Single mutations in a nanobody modelled against the Escherichia coli activator XapR

A tyrosine on a strand, directly after two neighbouring acidic loop residues, is the most distinctive residue of the site studied here. It offers an aromatic face beside concentrated negative charge. The target is XapR, a DNA-binding transcriptional activator from Escherichia coli, and the chain used may be only one domain of it.

Target sequence (XapR): MPGSGEWRQNHRTGFTSLRLHESAFLVAMPEEHHLSSFSTVPLEALRDEYFVTMPPVYTDWDFLQRVCQQVGFSPVVIREVNEPQTVLAMVSMGIGITLIADSYAQMNWPGVIFRPLKQRIPADLYCL

The binder is a nanobody of 119 residues, and numbers run sequentially along each chain.

Starting binder sequence: QVQLQESGGGLVQSGGSLRLSCAASRNISDFTSMGWYRQAPGNQRELVASIRRSSFIHYVDSVKGRFTISRDIAENTVYLQMNSLNPEDTAVYYCKGSLYERGAYRYYWGKGTQVTVSS

In silico complex, binder last:
């Protein structure tokens, strides 16, 4: 796979990959959450968890639900909120966990632990 | 109030076995996750094994094949069967329970039980 770096080098060709990033979903969880003991979280380990989500404009939860269903569970969504910062605030308060693009882990968010999934789930964004 | 109480620790020779118990003051079916952690002197507390409400079980690599986590809902107790013990298993062992109640995750720890494995 020619890497995302090759796409970045071609951003002047007018293709939409000018802003493409290779990213993956992470699990965001409260500090002290039992899943924080994993270095990588198996997707099936999310079965018994309570989720805070965002509208489709930020995260394709229908896609994420289908991925979870392939490993035998449907995520329990207890809250949908309007934007990513609100989701992470809810997670820091212990209200739930979420799946969120890895770009959000670059910011320091007190009270939130981020962990990769064992199964990589793409969270790529690009301009069409 | 949630209380977790560990028992079954003690001194054992290398190669021996112990069974730890964690008795809970409320129905263990209510816990999203229950698990065993250990802390040796000078080290951070680390996960050993966990069991989820769905019965999903996880072991850290260092104990796979030697330790078995289980639960008995009728006895309201989580167990850790520890076989083929070696001195590196020496630690205080803690039970942790995770609950989701009143709209948030809650975490509870027992006081710990000492396991000492002599060479």
């Amino acid at each position: 796979m020619p890497g995302s770096g090759e796409w970045r080098q071609n951003h002047r060709t007018g293709f939409t990959s000018l802003r493409l990033h290779e990213s993956a979903f992470l699990v965001a969880m409260p500090e002290e959450h039992h899943l924080s003991s994993f270095s990588t979280v198996p997707l099936e380990a999310l079965r018994d968890e309570y989720f805070v989500t965002m509208p489709p404009v930020y995260t394709d939860w229908d896609f994420l639900q289908r991925v979870c269903q392939q490993v035998g569970f449907s995520p329990v969504v207890i809250r949908e909120v309007n934007e990513p910062q609100t989701v992470l605030a809810m997670v820091s308060m212990g209200i739930g966990i979420t799946l969120i693009a890895d770009s959000y882990a670059q910011m320091n968010w007190p009270g939130v632990i981020f962990r990769p999934l064992k199964q990589r789930i793409p969270a790529d964004l690009y301009c069409l | 109030q949630v209380q977790l109480q560990e028992s079954g620790g003690g001194l054992v020779q290398s190669g021996g076995s112990l069974r730890l118990s964690c008795a809970a003051s409320r129905n263990i079916s209510d816990f999203t996750s229950m698990g065993w952690y250990r802390q040796a002197p000078g080290n951070q507390r680390e996960l050993v094994a966990s069991i989820r409400r769905s019965s999903f079980i996880h072991y850290v690599d260092s104990v796979k094949g030697r330790f078995t986590i289980s639960r008995d809902i009728a006895e309201n107790t989580v167990y850790l069967q520890m076989n083929s013990l070696n001195p590196e298993d020496t630690a205080v062992y803690y039970c942790k329970g995770s609950l989701y109640e009143r709209g948030a995750y809650r975490y509870y720890w027992g006081k710990g039980t000492q396991v000492t494995v002599s060479s």

The tyrosine is Y50 of the target, and the acidic pair is D48 and E49. Around them lie H33, H34, S37 and F38, the helical stretch near E44 and A45, and a glycine-containing segment from G94 to I97. In the starting model, the binder's CDR1 residue T32 rests on H34 and D48. Its CDR2 residues R52, R53 and S54 face the acidic loop, while F56 and H58 cover P42, E44 and F38. From CDR3, Y100 lies against Y50 and I95, and Y105 reaches H33, E49, Y50 and the glycine segment. All structures and binding changes here are computed, the changes being read from how a structure prediction model rates each variant's interface; nothing has been measured.

The first mutant is R106H, which replaces a long, positively charged CDR3 side chain with a smaller imidazole. The predicted effect of R106H on binding is favorable, and the mutation is carried forward. The contacts do not explain the gain. Neither R106 nor H106 has a steady contact with the target, and the only listed change is that the neighbouring Y105 loses its packing against I97. Any benefit is therefore probably indirect, and its origin stays open.

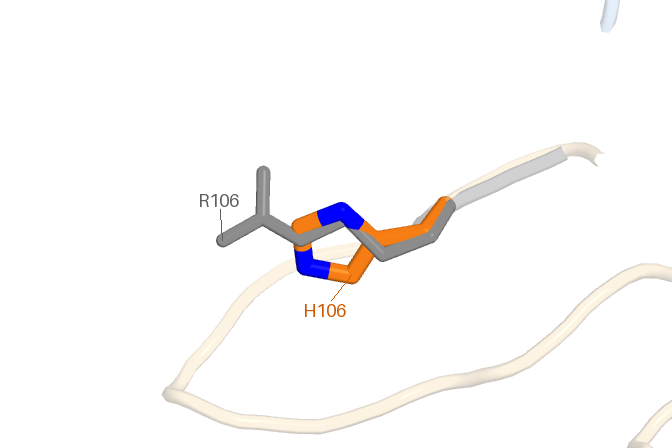
Close-up of R106H, with the old side chain in gray and the new one in orange; no target residue, which would be blue, is close enough to be drawn. Here and below, any dashes link polar atoms that lie close in one sampled model; the text counts only contacts that most of the models share.

The next mutant is Y100S, which cuts a large aromatic CDR3 residue down to a small polar one. With Y100S present, the binder's hold on the target is predicted to loosen greatly, so R106H alone remains the best design so far. Y100 packs against the target's Y50, and its side chain hydrogen-bonds to the backbone of I95. The model cannot place S100 with confidence. Serine is still polar but has no ring, so the loss probably reflects missing aromatic surface against Y50 together with the missing hydrogen bond.

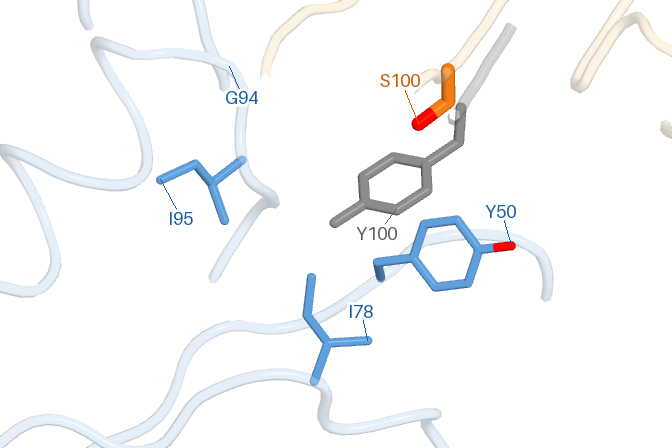
Close-up of Y100S with target residues Y50, I78, G94 and I95.

T32V changes a CDR1 residue at the edge of the interface, exchanging a hydroxyl for a methyl group at nearly constant size. Binding to the target under T32V is predicted to be improved, and the mutation joins R106H in the best design so far. Both T32 and V32 pack on the target's H34 and D48, so the list of contacts does not account for the gain. One possible reason is that threonine's hydroxyl has no listed hydrogen bond to the target, and a fully nonpolar side chain gives up nothing there.

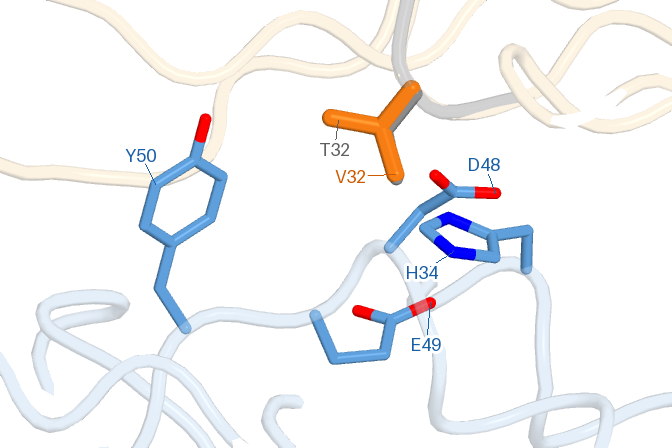
Close-up of T32V with target residues H34, D48, E49 and Y50.

R53K keeps the positive charge of a CDR2 residue but replaces the guanidinium group with an amine. The R53K variant is likely, by prediction, to bind the target about as well as the best design so far, which stays unchanged. R53 hydrogen-bonds to the target's Y50, whereas K53 packs on D48 instead. The retained positive charge suits the acidic loop in either case, which may be why exchanging one contact for the other costs little.

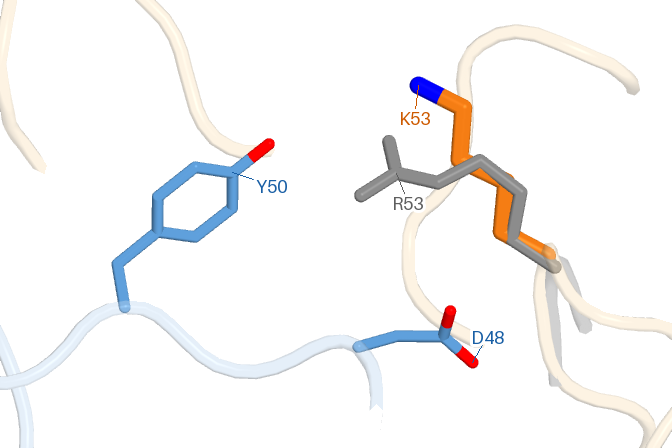
Close-up of R53K with target residues D48 and Y50.

R52S, also in CDR2, exchanges a long charged side chain for a short polar one. R52S seems to enhance the predicted affinity, and it is carried forward with R106H and T32V. The starting model gives R52 a salt bridge with E49 and a hydrogen bond to the backbone of A45, but in the best design so far it makes only loose contact around H34, A45, D48 and E49. S52 instead forms a hydrogen bond to D48. Nearby, Y37 now packs on S37, L47 packs on F38, and the R53 side chain hydrogen-bonds to the backbone of D48. A compact polar group probably fits here better than a loosely held arginine, though the share owed to the neighbours cannot be separated.

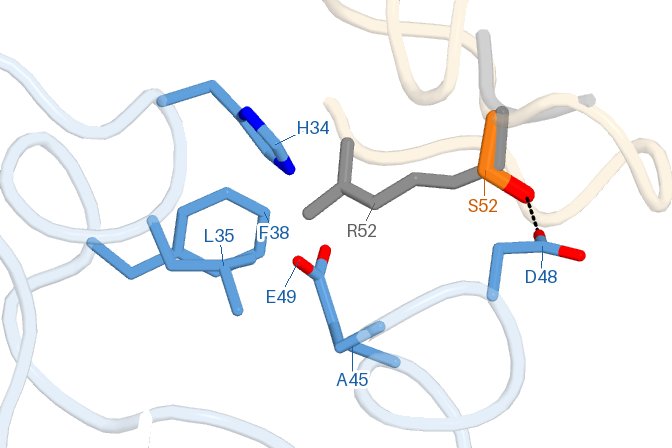
Close-up of R52S with target residues H34, L35, F38, A45, D48 and E49.

Y105D places a small, negatively charged side chain at a central CDR3 position. As far as binding the target goes, Y105D is predicted to be strongly detrimental, and the best design so far is kept. Y105 packs on H33, G96 and I97, and its side chain hydrogen-bonds to E49 and to the backbone of Y50. D105 keeps only the backbone-to-backbone hydrogen bond with G94. Contacts from Y37 to S37 and from R53 to D48 also weaken. The likely reason is the loss of the aromatic ring, made worse by a negative charge close to the acidic E49.

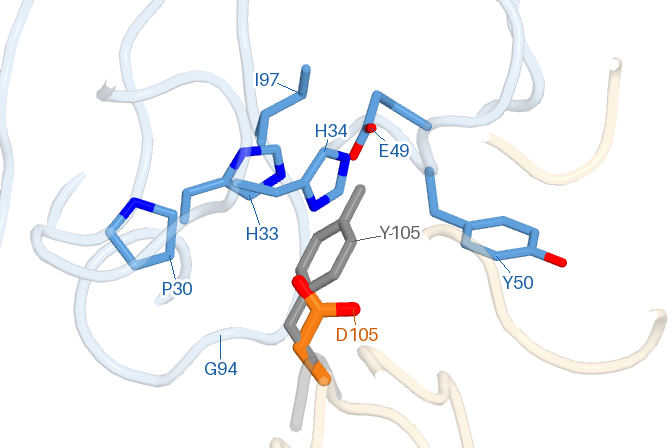
Close-up of Y105D with target residues P30, H33, H34, E49, Y50, G94 and I97.

S33A removes a hydroxyl from CDR1. The predicted effect of S33A on binding is null, and the best design so far does not change. S33 packs on the target's H34, and A33 does the same. In the mutant model, Y37 loses its hydrogen bond and packing to S37, yet the overall prediction does not move. Since S33 has no listed hydrogen bond to the target, its hydroxyl is probably dispensable.

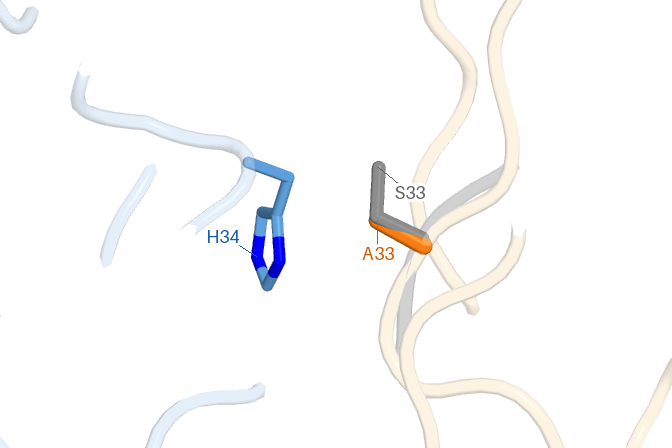
Close-up of S33A with target residue H34.

K96P replaces a flexible, positively charged residue near the start of CDR3 with a rigid, uncharged one. With K96P present, the binder's hold on the target is predicted to stay the same, and the mutation is not carried forward. The K96 side chain hydrogen-bonds to the backbone of E32, and P96 has no steady contact. Elsewhere, the backbone of R53 gains a hydrogen bond to D48, which may offset the loss; equally, the lysine contact may contribute little.

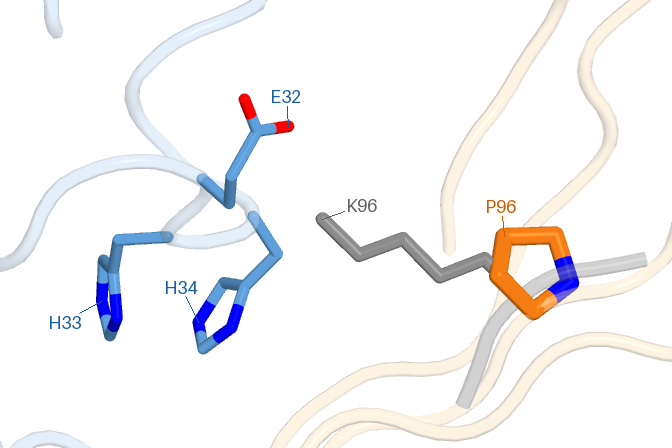
Close-up of K96P with target residues E32, H33 and H34.

H58E puts a negative charge at the outer end of CDR2. Binding to the target under H58E is predicted to be preserved, with the best design so far unchanged. H58 packs on the target's F38, and E58 still does. The contact apparently tolerates either an imidazole or a carboxylate, which suggests that this position does not depend on a particular charge.

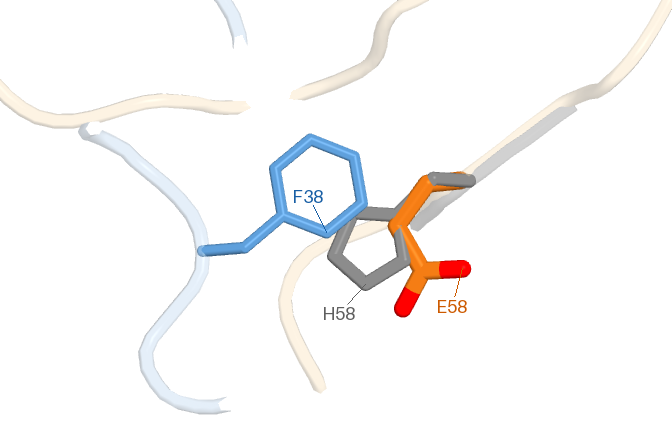
Close-up of H58E with target residue F38.

F56L trades an aromatic CDR2 side chain for a smaller aliphatic one. The F56L variant is likely, by prediction, to bind the target about as well as the best design so far, which is retained. F56 packs on P42, E44 and A45; L56 keeps E44 and A45 but loses P42, and L47 loses its packing on F38. Leucine is still hydrophobic, and that may be enough to hold this patch.

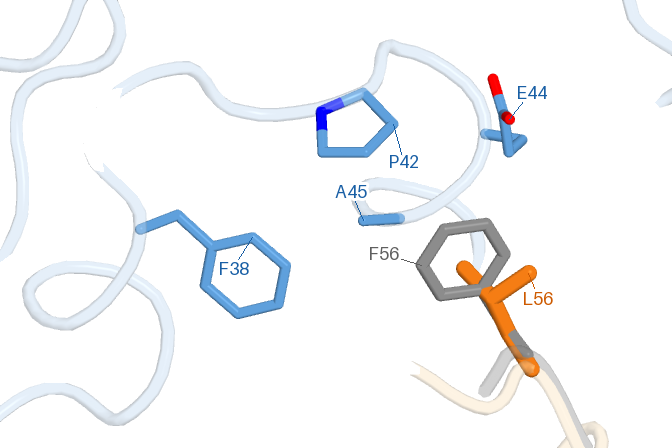
Close-up of F56L with target residues F38, P42, E44 and A45.

F56Y tests the same position by adding a hydroxyl to the ring. F56Y seems to leave the predicted affinity intact, and F56 stays in the best design so far. Y56, like L56, packs on E44 and A45 but not on P42, while Y37 no longer packs on S37. The added hydroxyl gains no listed hydrogen bond. Taken with F56L, this suggests that neither the P42 contact nor the exact form of the hydrophobic side chain is critical.

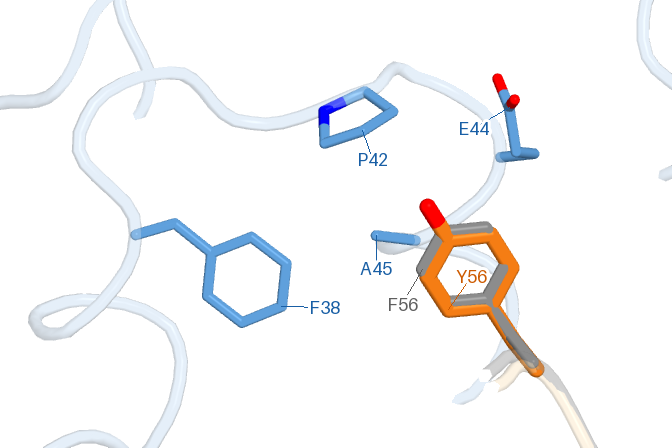
Close-up of F56Y with target residues F38, P42, E44 and A45.

Y105F returns to the central CDR3 position and removes only the tyrosine's hydroxyl. As far as binding the target goes, Y105F is predicted to be neutral, and the best design so far stands. F105 loses the side-chain hydrogen bonds to E49 and to the backbone of Y50, along with packing on I97. It keeps H33, G96 and the backbone pairing with G94, and it now packs on Y50. Set beside Y105D, this points to the aromatic ring as mattering more than the hydroxyl.

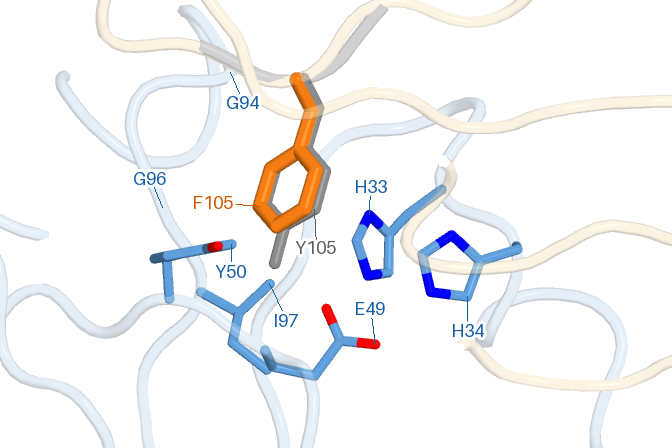
Close-up of Y105F with target residues H33, H34, E49, Y50, G94, G96 and I97.

A104R extends a tiny CDR3 side chain into a long, positively charged one. The predicted effect of A104R on binding is null, so the mutation is not kept. A104 has only slight contact with G94 and I95, whereas the R104 side chain hydrogen-bonds to the backbone of M93, and the backbone of R53 gains a hydrogen bond to D48. The extra bonds bring no predicted benefit, perhaps because holding a flexible arginine in place has its own cost.

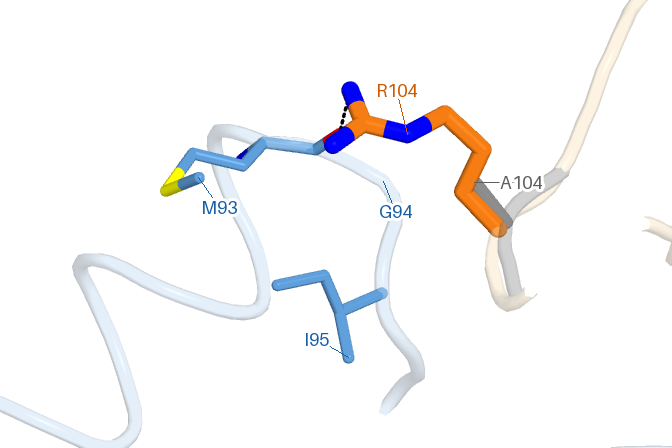
Close-up of A104R with target residues M93, G94 and I95.

S54N enlarges a polar CDR2 residue. With S54N present, the binder's hold on the target is predicted to stay the same, and S54 remains. S54 packs on R47 and hydrogen-bonds to D48 through both its backbone and its side chain. N54 keeps the R47 packing and the backbone bond, and swaps the side-chain bond for packing on D48. R53 also loses contacts with D48. The surviving backbone bond may explain why the side chain can vary.

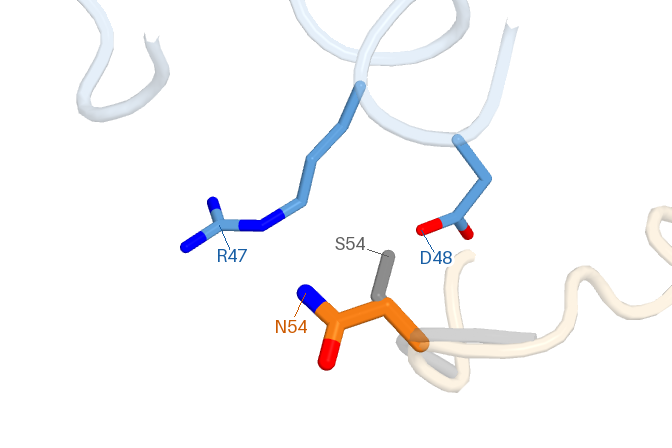
Close-up of S54N with target residues R47 and D48.

K96R keeps the positive charge at position 96 but changes the group that carries it. Binding to the target under K96R is predicted to be preserved, and the best design so far is unchanged. R96 maintains the side-chain hydrogen bond to the backbone of E32, while Y37 loses its contacts with S37. Because K96P is also neutral without that bond, the bond itself is probably a minor contributor.

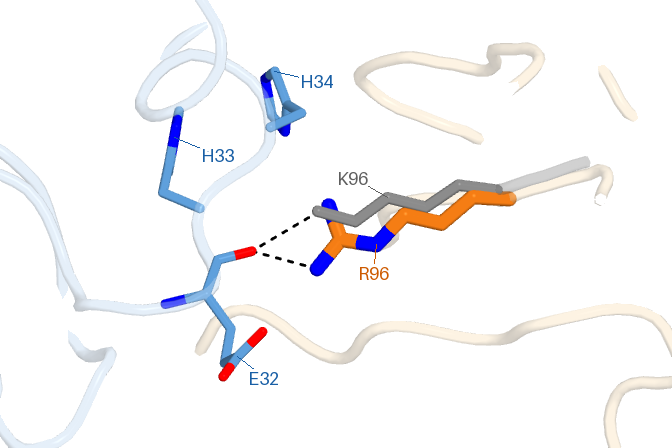
Close-up of K96R with target residues E32, H33 and H34.

S33G strips the CDR1 residue of its side chain altogether. The S33G variant is likely, by prediction, to bind the target about as well as the best design so far, which is kept. G33 has only a faint contact with H34, and elsewhere Y107 gains packing on P30. Together with S33A, this suggests that the side chain at position 33 adds little, although the new Y107 contact may be compensating.

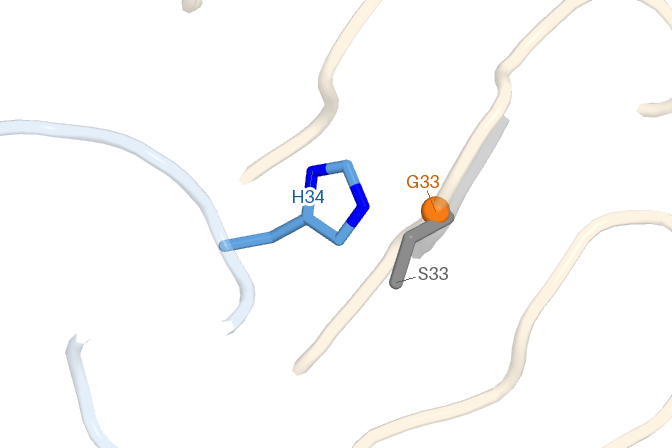
Close-up of S33G with target residue H34.

Y105K places a long, positively charged side chain at the central CDR3 position. Y105K seems to diminish the predicted affinity, and by a large margin, so Y105 is retained. K105 forms a salt bridge with E49, hydrogen-bonds to H33 and keeps the backbone pairing with G94, while Y100 gains hydrogen bonds to E49 and to the backbone of Y50. Against this, the ring's packing on H33, G96 and I97 disappears, as do contacts from V32 to H34 and from Y37 to S37. Matching the charge of E49 evidently does not, in the model, replace an aromatic side chain.

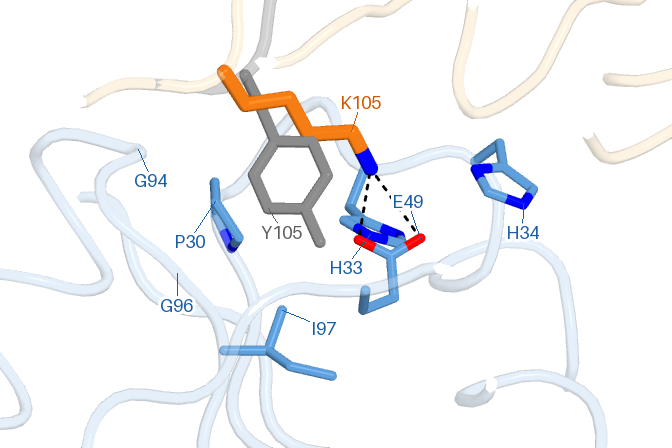
Close-up of Y105K with target residues P30, H33, H34, E49, G94, G96 and I97.

S98G removes a small polar side chain from CDR3. As far as binding the target goes, S98G is predicted to be neutral, and S98 stays. S98 packs on H34 and hydrogen-bonds to it, and G98 has no steady contact. Y105 and Y107 now reach H34 instead, with Y107 hydrogen-bonding to it, while Y37 loses S37. These new contacts with H34 may make up for the missing serine.

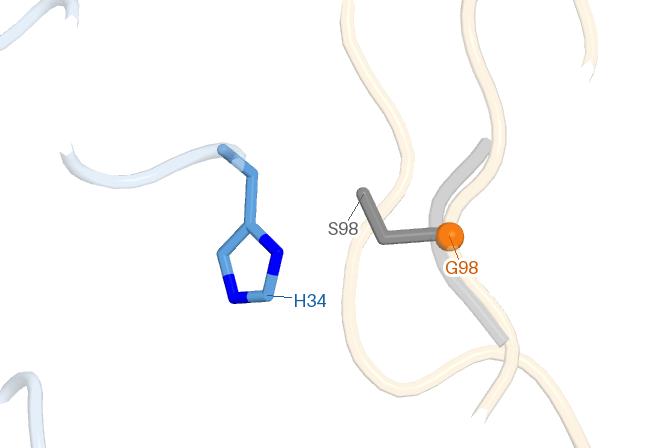
Close-up of S98G with target residue H34.

The overall best design carries R106H, T32V and R52S, and it is predicted to bind far better than the starting nanobody.

Final binder sequence: QVQLQESGGGLVQSGGSLRLSCAASRNISDFVSMGWYRQAPGNQRELVASISRSSFIHYVDSVKGRFTISRDIAENTVYLQMNSLNPEDTAVYYCKGSLYERGAYHYYWGKGTQVTVSS

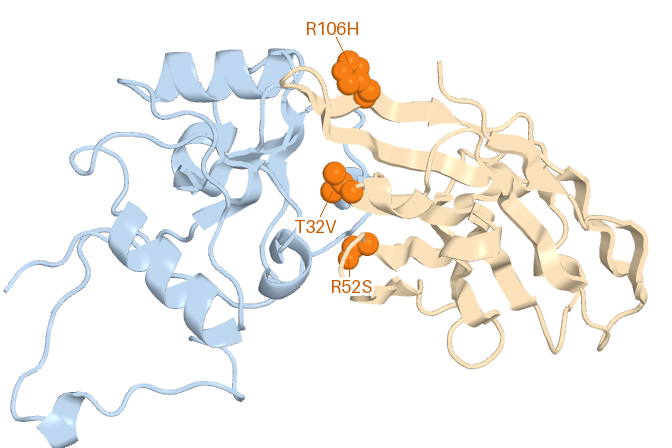
The whole final complex, with the target in pale blue, the binder in pale orange and the side chains that differ from the start as orange spheres.

For this target, the predictions favor a binder whose CDR3 presents aromatic side chains to Y50 and the glycine segment. Position 105 gives the clearest lesson: tyrosine and phenylalanine are predicted to serve equally well, while aspartate and lysine are both strongly unfavorable, so a charge of either sign is best avoided there. Position 100 also appears to need more than a small polar residue, though serine is the only replacement tried.

Facing the acidic loop, a short polar residue at position 52 is favored over arginine, and position 53 accepts either arginine or lysine. Position 54 tolerates serine or asparagine, each with a backbone hydrogen bond to D48. At position 32, a compact nonpolar valine is favored beside H34 and D48. Position 56 accepts phenylalanine, leucine or tyrosine against E44 and A45, so a hydrophobic side chain of some kind looks sufficient; no polar or charged replacement is tested.

Positions 33, 58, 96, 98 and 104 look permissive to the changes tried, and a new hydrogen bond at such a site is no assurance of a predicted gain. The benefit of histidine at position 106 has no visible contact behind it, so it is better treated as an observation about this design than as a general rule.